Interviewer: The target is UPF0058 protein MJ1205 from Methanococcales, possibly just one domain of it: MHKDELIQLHQLLIYLRKYIEKKYNCDNNEFKEYDELNIYPHHIHRTKAEHIYTIFLLSSIIAKILSDNGKIPRSVSNLLRVSGEKIKKEIQRKRCKIKNTNT

The starting binder is a nanobody, numbered sequentially along its chain: QVQLVESGGGLVQSGDSLRLSCTASGRTSSLSDMGWYRQAPGKRRELVADISRGGIPNYADSVKGRFTISRDNTKDTVYLQMNSLKPEDTAVYYCNANGLKLFEMYWGKGTQVTVSS

Predicted complex (target, then binder):
């Protein structure tokens, strides 16, 4: 998948987040983990892997809200989070290697 | 294909305990998570607790420390021990089980729990 297509998908999830927040009266704590990344669709200089991770994380949070309201199985949210955590570990491993070679 | 039957609801006083049971029948080998949702009049159905096939529980914040979910896979039965009940716990409690296929969900008919002050 091309990076510009990932950014478009990331933007769609932001619109879905807004709809979900309104429909279920969510507070800001539900999306705190996502917001703390400070990786949004307009951050075009962020890596493809970083956008993929944020897409999985944001999707997992939305799915968790739906599952808490009995709309979808909790396994949907869990699968998305597991996929995201795999990407996160690869990003962190690469950053850790760079840091260690500089010290 | 999977049927869920709840039992153990009733009318109790604030501070009392109840134990709910839910037994699955049919193609139960295809089930993953089982758990409980509740719905009070005029409110949305909300998760109370669920438990994985491996026994990993998950609780709503409103019931942590008061409710305990457990599962007996040999009987295809999930239990909800509800301690220190409050009037705000009054609801119809629905058993839920999820299948291995994506979006596969099963529901019981529900059991009424009423907690008087």
């Amino acid at each position: 998948m091309h990076k510009d297509e990932l950014i478009q998908l990331h933007q769609l999830l932001i619109y879905l987040r807004k709809y979900i927040e309104k429909k279920y009266n969510c507070d800001n704590n539900e999306f705190k983990e996502y917001d703390e990344l400070n990786i949004y669709p307009h951050h075009i200089h962020r890596t493809k892997a970083e956008h993929i991770y944020t897409i999985f994380l944001l999707s997992s949070i939305i799915a968790k809200i739906l599952s808490d309201n009995g709309k979808i199985p909790r396994s949907v949210s869990n699968l998305l989070r597991v996929s995201g955590e795999k990407i996160k570990k690869e990003i962190q491993r690469k950053r850790c290697k760079i840091k260690n070679t500089n010290t | 294909q999977v049927q869920l039957v709840e039992s153990g609801g009733g009318l109790v006083q604030s501070g009392d305990s109840l134990r709910l049971s839910c037994t699955a029948s049919g193609r139960t080998s295809s089930l993953s998570d089982m758990g409980w949702y509740r719905q009070a009049p005029g409110k949305r159905r909300e998760l109370v607790a669920d438990i994985s096939r491996g026994g990993i529980p998950n609780y709503a914040d409103s019931v942590k420390g008061r409710f305990t979910i457990s599962r007996d896979n040999t009987k295809d039965t999930v239990y909800l021990q509800m301690n220190s009940l409050k009037p705000e716990d009054t609801a119809v409690y629905y058993c839920n089980a999820n299948g291995l296929k994506l979006f596969e969900m099963y529901w019981g008919k529900g059991t009424q729990v009423t907690v008087s002050s």

Where do they meet?

Designer: At target residues K23, Y24 and S67 through V76, all helical except the loop from G70 to P73. The nanobody's framework residues Y37, R44, L47 and W107 cover target Y24 and S67 to G70, while CDR2 meets target R74 and CDR3 meets target I72, P73 and V76. All structures and binding effects here are computed estimates, untested by experiment.

Interviewer: Each nanobody mutant is built on the incumbent, the best design so far, and compared with it. What does D50E+L102K do?

Designer: D50 in CDR2 forms a salt bridge with target R74, and L102 in CDR3 rests on target V76. The mutant is expected to be a weaker binder. It has no reliable pose, and either mutation could be responsible.

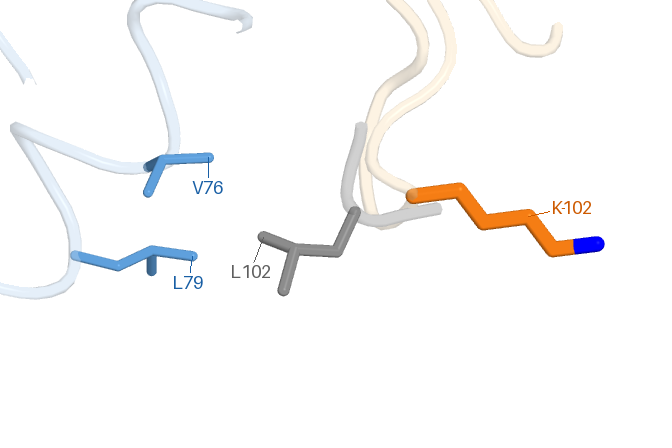
L102K near target V76 and L79, with the old side chain gray, the new one orange and target residues blue. In every panel, a dashed line is a polar contact in that particular model; the text follows the consensus of the predictions, so the two can differ.

Interviewer: And M105L?

Designer: M105 in CDR3 lies against target I72 and P73. With leucine, a weaker binder is expected, and the model cannot place it with confidence. Leucine is also hydrophobic, but its branched shape may fit this loop less well than flexible methionine.

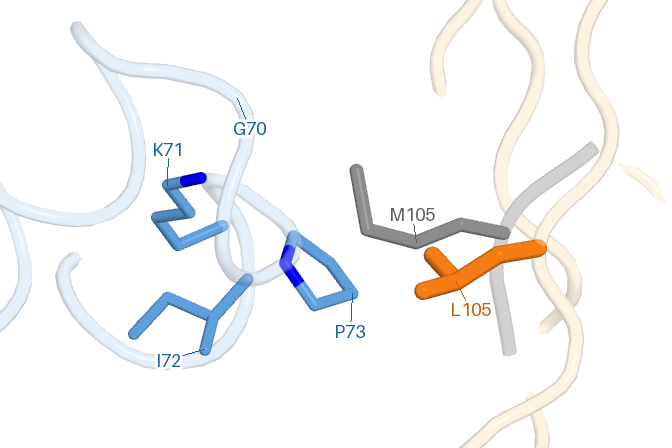
M105L laid onto the earlier pose, with target G70 to P73.

Interviewer: What about N58D+F103Y?

Designer: N58 in CDR2 touches target R74, and F103 in CDR3 covers target I72 and V76. This pair is also expected to be a weaker binder, with uncertain placement. Tyrosine's hydroxyl might suit that nonpolar patch poorly, but the mutations aren't separated here.

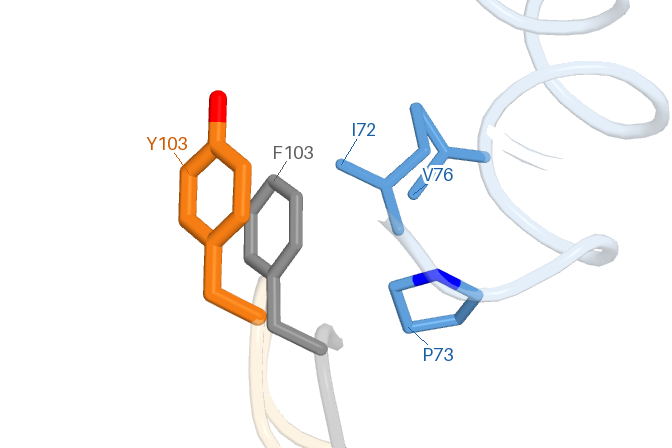
F103Y with target I72, P73 and V76.

Interviewer: How does G54R+M105A fare?

Designer: G54 in CDR2 has no consistent contact, whereas M105 sits on target I72 and P73. The expectation is a weaker binder. No dependable pose emerges. Alanine removes most of a contacting side chain, though the added arginine could matter too.

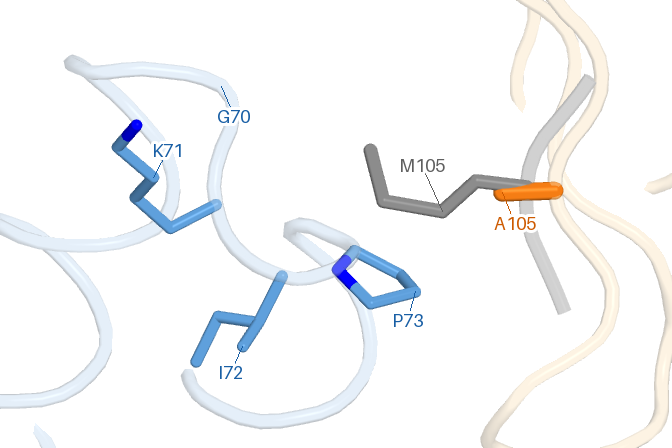
M105A laid onto the earlier pose, with target G70 to P73.

Interviewer: And N98L?

Designer: N98 in CDR3 leans on target P73. Leucine there is expected to make a weaker binder, and its contacts are unresolved. It is similar in size but cannot hydrogen bond through its side chain, which may matter beside the target's exposed backbone.

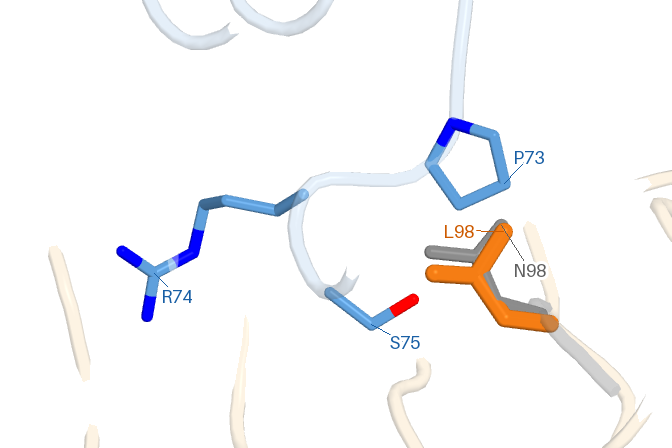
N98L laid onto the earlier pose, with target P73, R74 and S75.

Interviewer: What happens with D50E+N98H?

Designer: These replace the nanobody's salt bridge partner for target R74 and a contact with target P73. A weaker binder is expected, without a trustworthy pose. Histidine's ring could be awkward here, but D50E clouds that reading.

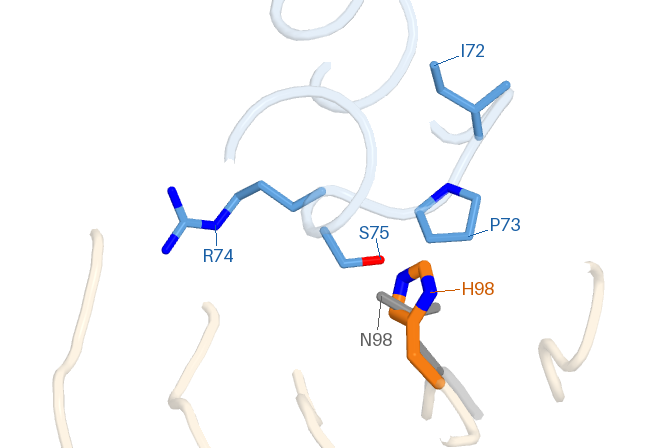
N98H laid onto the earlier pose, with target I72 to S75.

Interviewer: And D50E+F103T?

Designer: D50 pairs with target R74, while F103 spans target I72 and V76. The combination is expected to be a weaker binder, and its position is unclear. Threonine offers much less hydrophobic surface than phenylalanine, although its share of the loss is unknown.

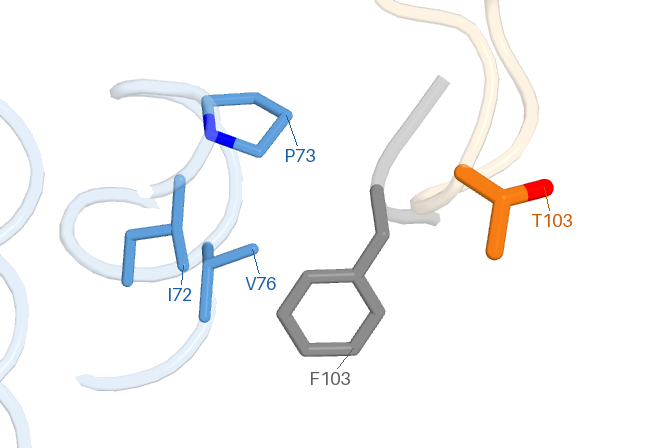
F103T laid onto the earlier pose, with target I72, P73 and V76.

Interviewer: What does D50E do alone?

Designer: It keeps the charge facing target R74 and adds one methylene. Alone, it is expected to give a weaker binder, again with no convincing pose. The longer side chain may misplace the carboxylate. This mutation could therefore account for the losses in the earlier pairs containing it.

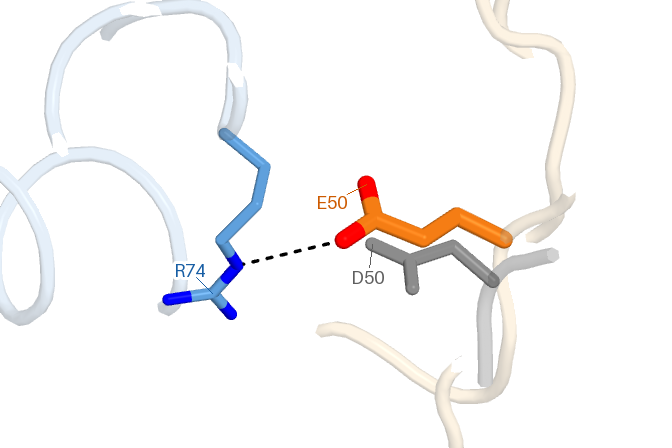
D50E with target R74.

Interviewer: And D50E+N58Q?

Designer: Both original residues touch target R74, and both get longer. The mutant is expected to be a weaker binder than the incumbent, still the starting design. Its pose is unsettled, and glutamine evidently fails to rescue D50E.

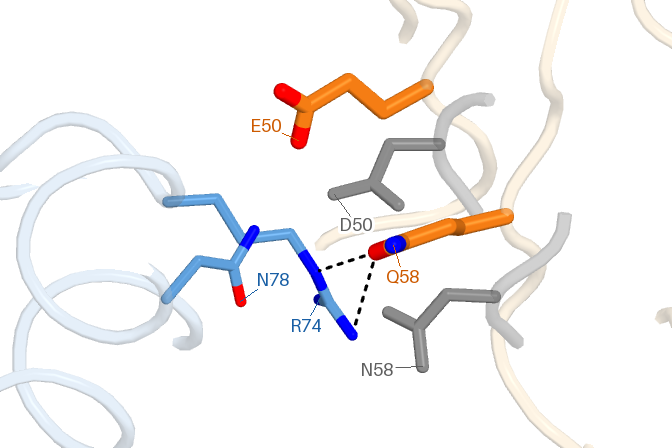
D50E+N58Q with target R74 and N78.

Interviewer: What about D50L?

Designer: This removes the charge that pairs with target R74. The mutant is expected to be a stronger binder, and it becomes the incumbent. L50 lies against R74 with no salt bridge, while nanobody N58 largely loses its contact there. Arginine has a hydrocarbon stretch and a flat face that leucine can cover, and leucine may avoid the cost of stripping water from a carboxylate.

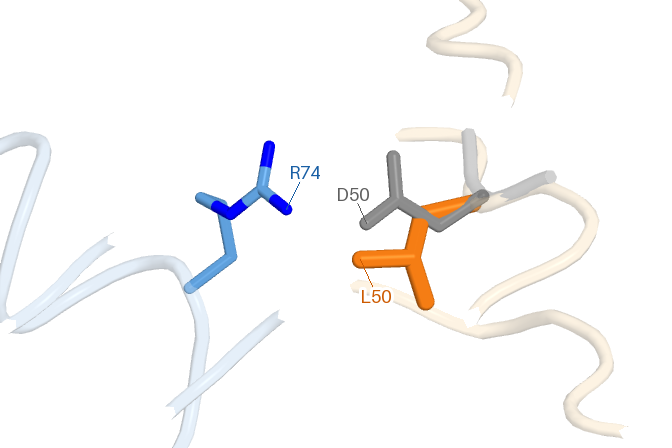
D50L with target R74.

Interviewer: With L50 in place, what does M105A do?

Designer: It trims the side chain resting on target I72 and P73. A much weaker binder is expected, with no credible pose. This time the mutation is isolated, which suggests that methionine's packing against the loop is important.

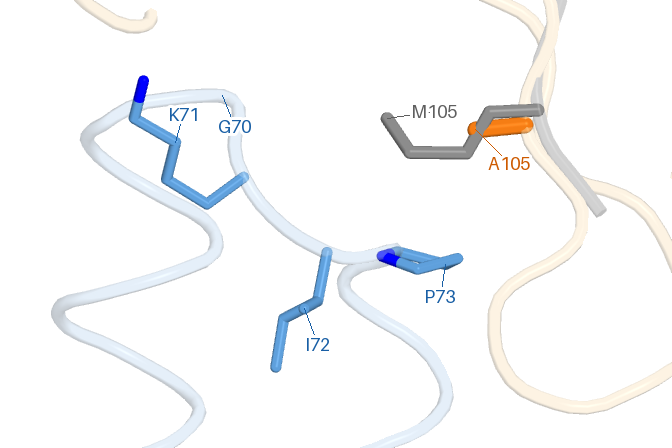
M105A with target G70 to P73.

Interviewer: And M105S?

Designer: The same contact with target I72 and P73 is involved. Serine, too, is expected to make a far weaker binder. The model finds no firm placement, and a small polar residue probably leaves that hydrophobic surface uncovered.

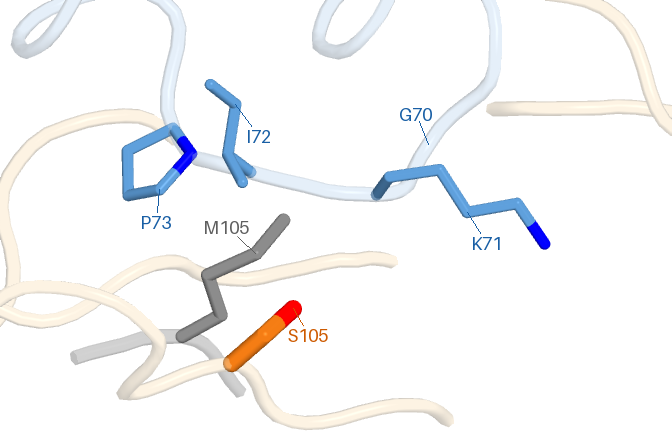
M105S with target G70 to P73.

Interviewer: How about S52T?

Designer: S52 in CDR2 makes no lasting contact with the target. The mutant is expected to bind about as well as the incumbent, which stays. Threonine makes none either, so its extra methyl probably has nothing to engage.

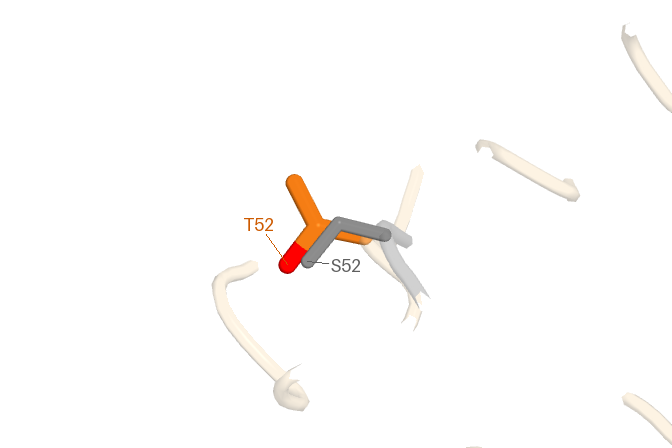
S52T, with no target residue close enough to draw.

Interviewer: And N58S?

Designer: In the incumbent, N58 only grazes target R74. Expected binding is essentially unchanged, so the mutation isn't kept. Serine has no regular contact, suggesting that the asparagine contributes little.

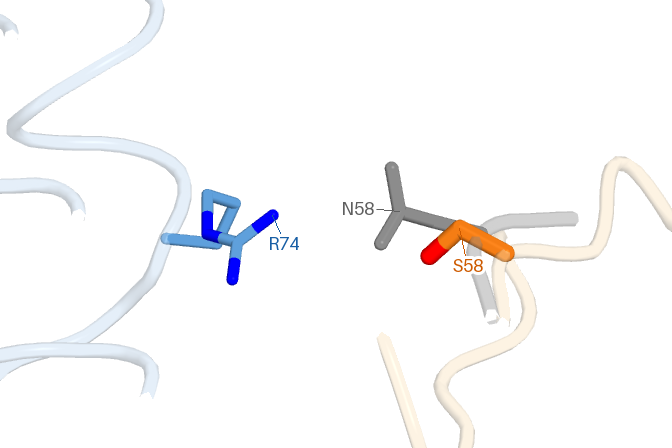
N58S with target R74.

Interviewer: What about N58D alone?

Designer: It replaces that same marginal contact with target R74. The mutant is expected to be neither a stronger nor a weaker binder, and the incumbent stands. D58 does form a salt bridge with R74, but competition from water may cancel the benefit.

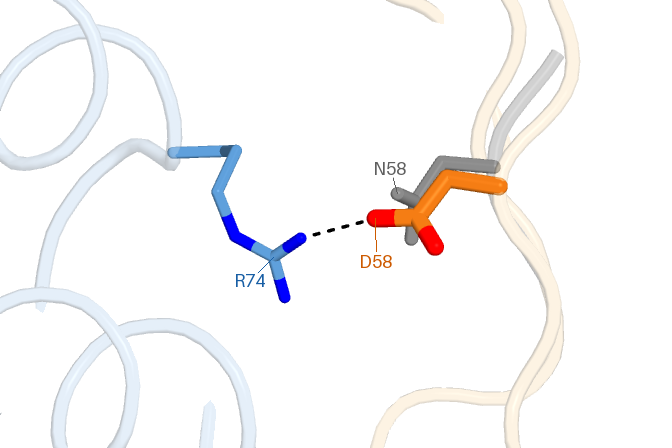
N58D with target R74.

Interviewer: What comes of N98E+K101N?

Designer: Both are in CDR3, where N98 touches target P73 and K101 has no stable contact. Together they are expected to yield a stronger binder, and both enter the incumbent. E98 contacts target P73 and R74, and hydrogen bonds to the backbone of R74 and S75 and to the S75 side chain. N101 stays out of contact. Elsewhere, nanobody R44 gains a hydrogen bond to the target K23 backbone, and nanobody L102 reaches target L79.

Glutamate plausibly caps the start of the target helix, where free backbone NH groups favor a negative charge. Still, neither mutation appears alone, so the credit belongs to the pair.

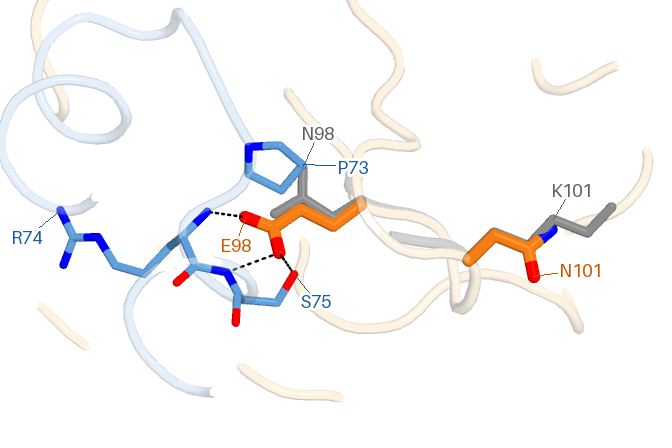
N98E+K101N with target P73, R74 and S75.

Interviewer: And E98R+M105E?

Designer: E98 holds those hydrogen bonds to target R74 and S75, and M105 covers target I72 and P73. The result is expected to be a much weaker binder, with no pose to rely on. Arginine reverses the charge at the helix start, and glutamate puts a charge against nonpolar residues. Either could be costly.

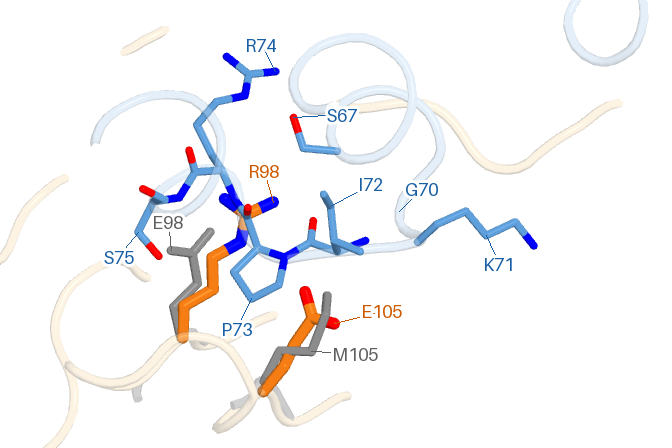
E98R+M105E laid onto the earlier pose, with target S67 and G70 to S75.

Interviewer: What about D33N+L102D?

Designer: D33 in CDR1 has no persistent contact, and L102 lies on target V76 and L79. This mutant is expected to be a stronger binder and takes over as the incumbent. N33 just brushes target R74 and S75, while D102 has no steady partner. Nanobody M105 gains a contact with target G70, and nanobody F103 loses its contact with target I72. These shifts don't clearly explain the gain, and neither mutation is isolated.

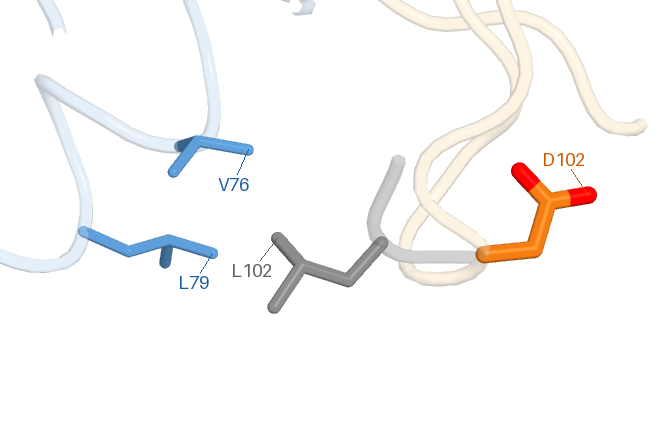
L102D with target V76 and L79.

Interviewer: Which design is best overall?

Designer: The one carrying D33N+D50L+N98E+K101N+L102D: QVQLVESGGGLVQSGDSLRLSCTASGRTSSLSNMGWYRQAPGKRRELVALISRGGIPNYADSVKGRFTISRDNTKDTVYLQMNSLKPEDTAVYYCNAEGLNDFEMYWGKGTQVTVSS

It is expected to be a far stronger binder than the starting nanobody, although its modeled interface is only moderately confident.

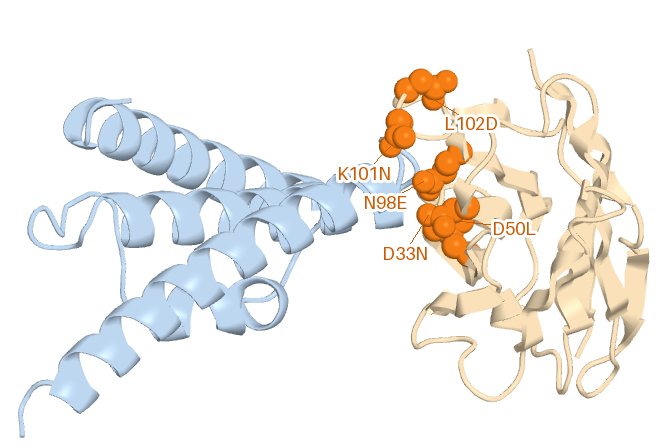
The final complex, with the target pale blue, the binder pale orange and side chains that differ from the start as orange spheres.

Interviewer: So what does this target want from a binder?

Designer: The predictions favor nonpolar cover for its loop and for R74, with hydrogen bond acceptors where the following helix begins. On the nanobody, that means methionine at 105 against target G70, I72 and P73, leucine at 50 against target R74, and glutamate at 98, accompanied by N101, facing target R74 and S75. Nanobody F103 covers target V76, though its replacements appear only in pairs.

The framework supplies the rest and is never varied. Nanobody Y37 hydrogen bonds to the target S67 backbone, L47 shares a backbone hydrogen bond with target D68, R44 meets target K23 and Y24, and W107 rests on target G70.

On the binder, the predictions disfavor small or branched replacements at 105, glutamate at 50 and leucine at 98, as well as E98R+M105E together. Positions 52 and 58 tolerate the modest changes tried with L50 present, and 102 need not be hydrophobic, at least alongside N33. A salt bridge to target R74 is not worth pursuing for its own sake: adding one at 58 leaves predicted binding unchanged, while trading the one at 50 for leucine improves it.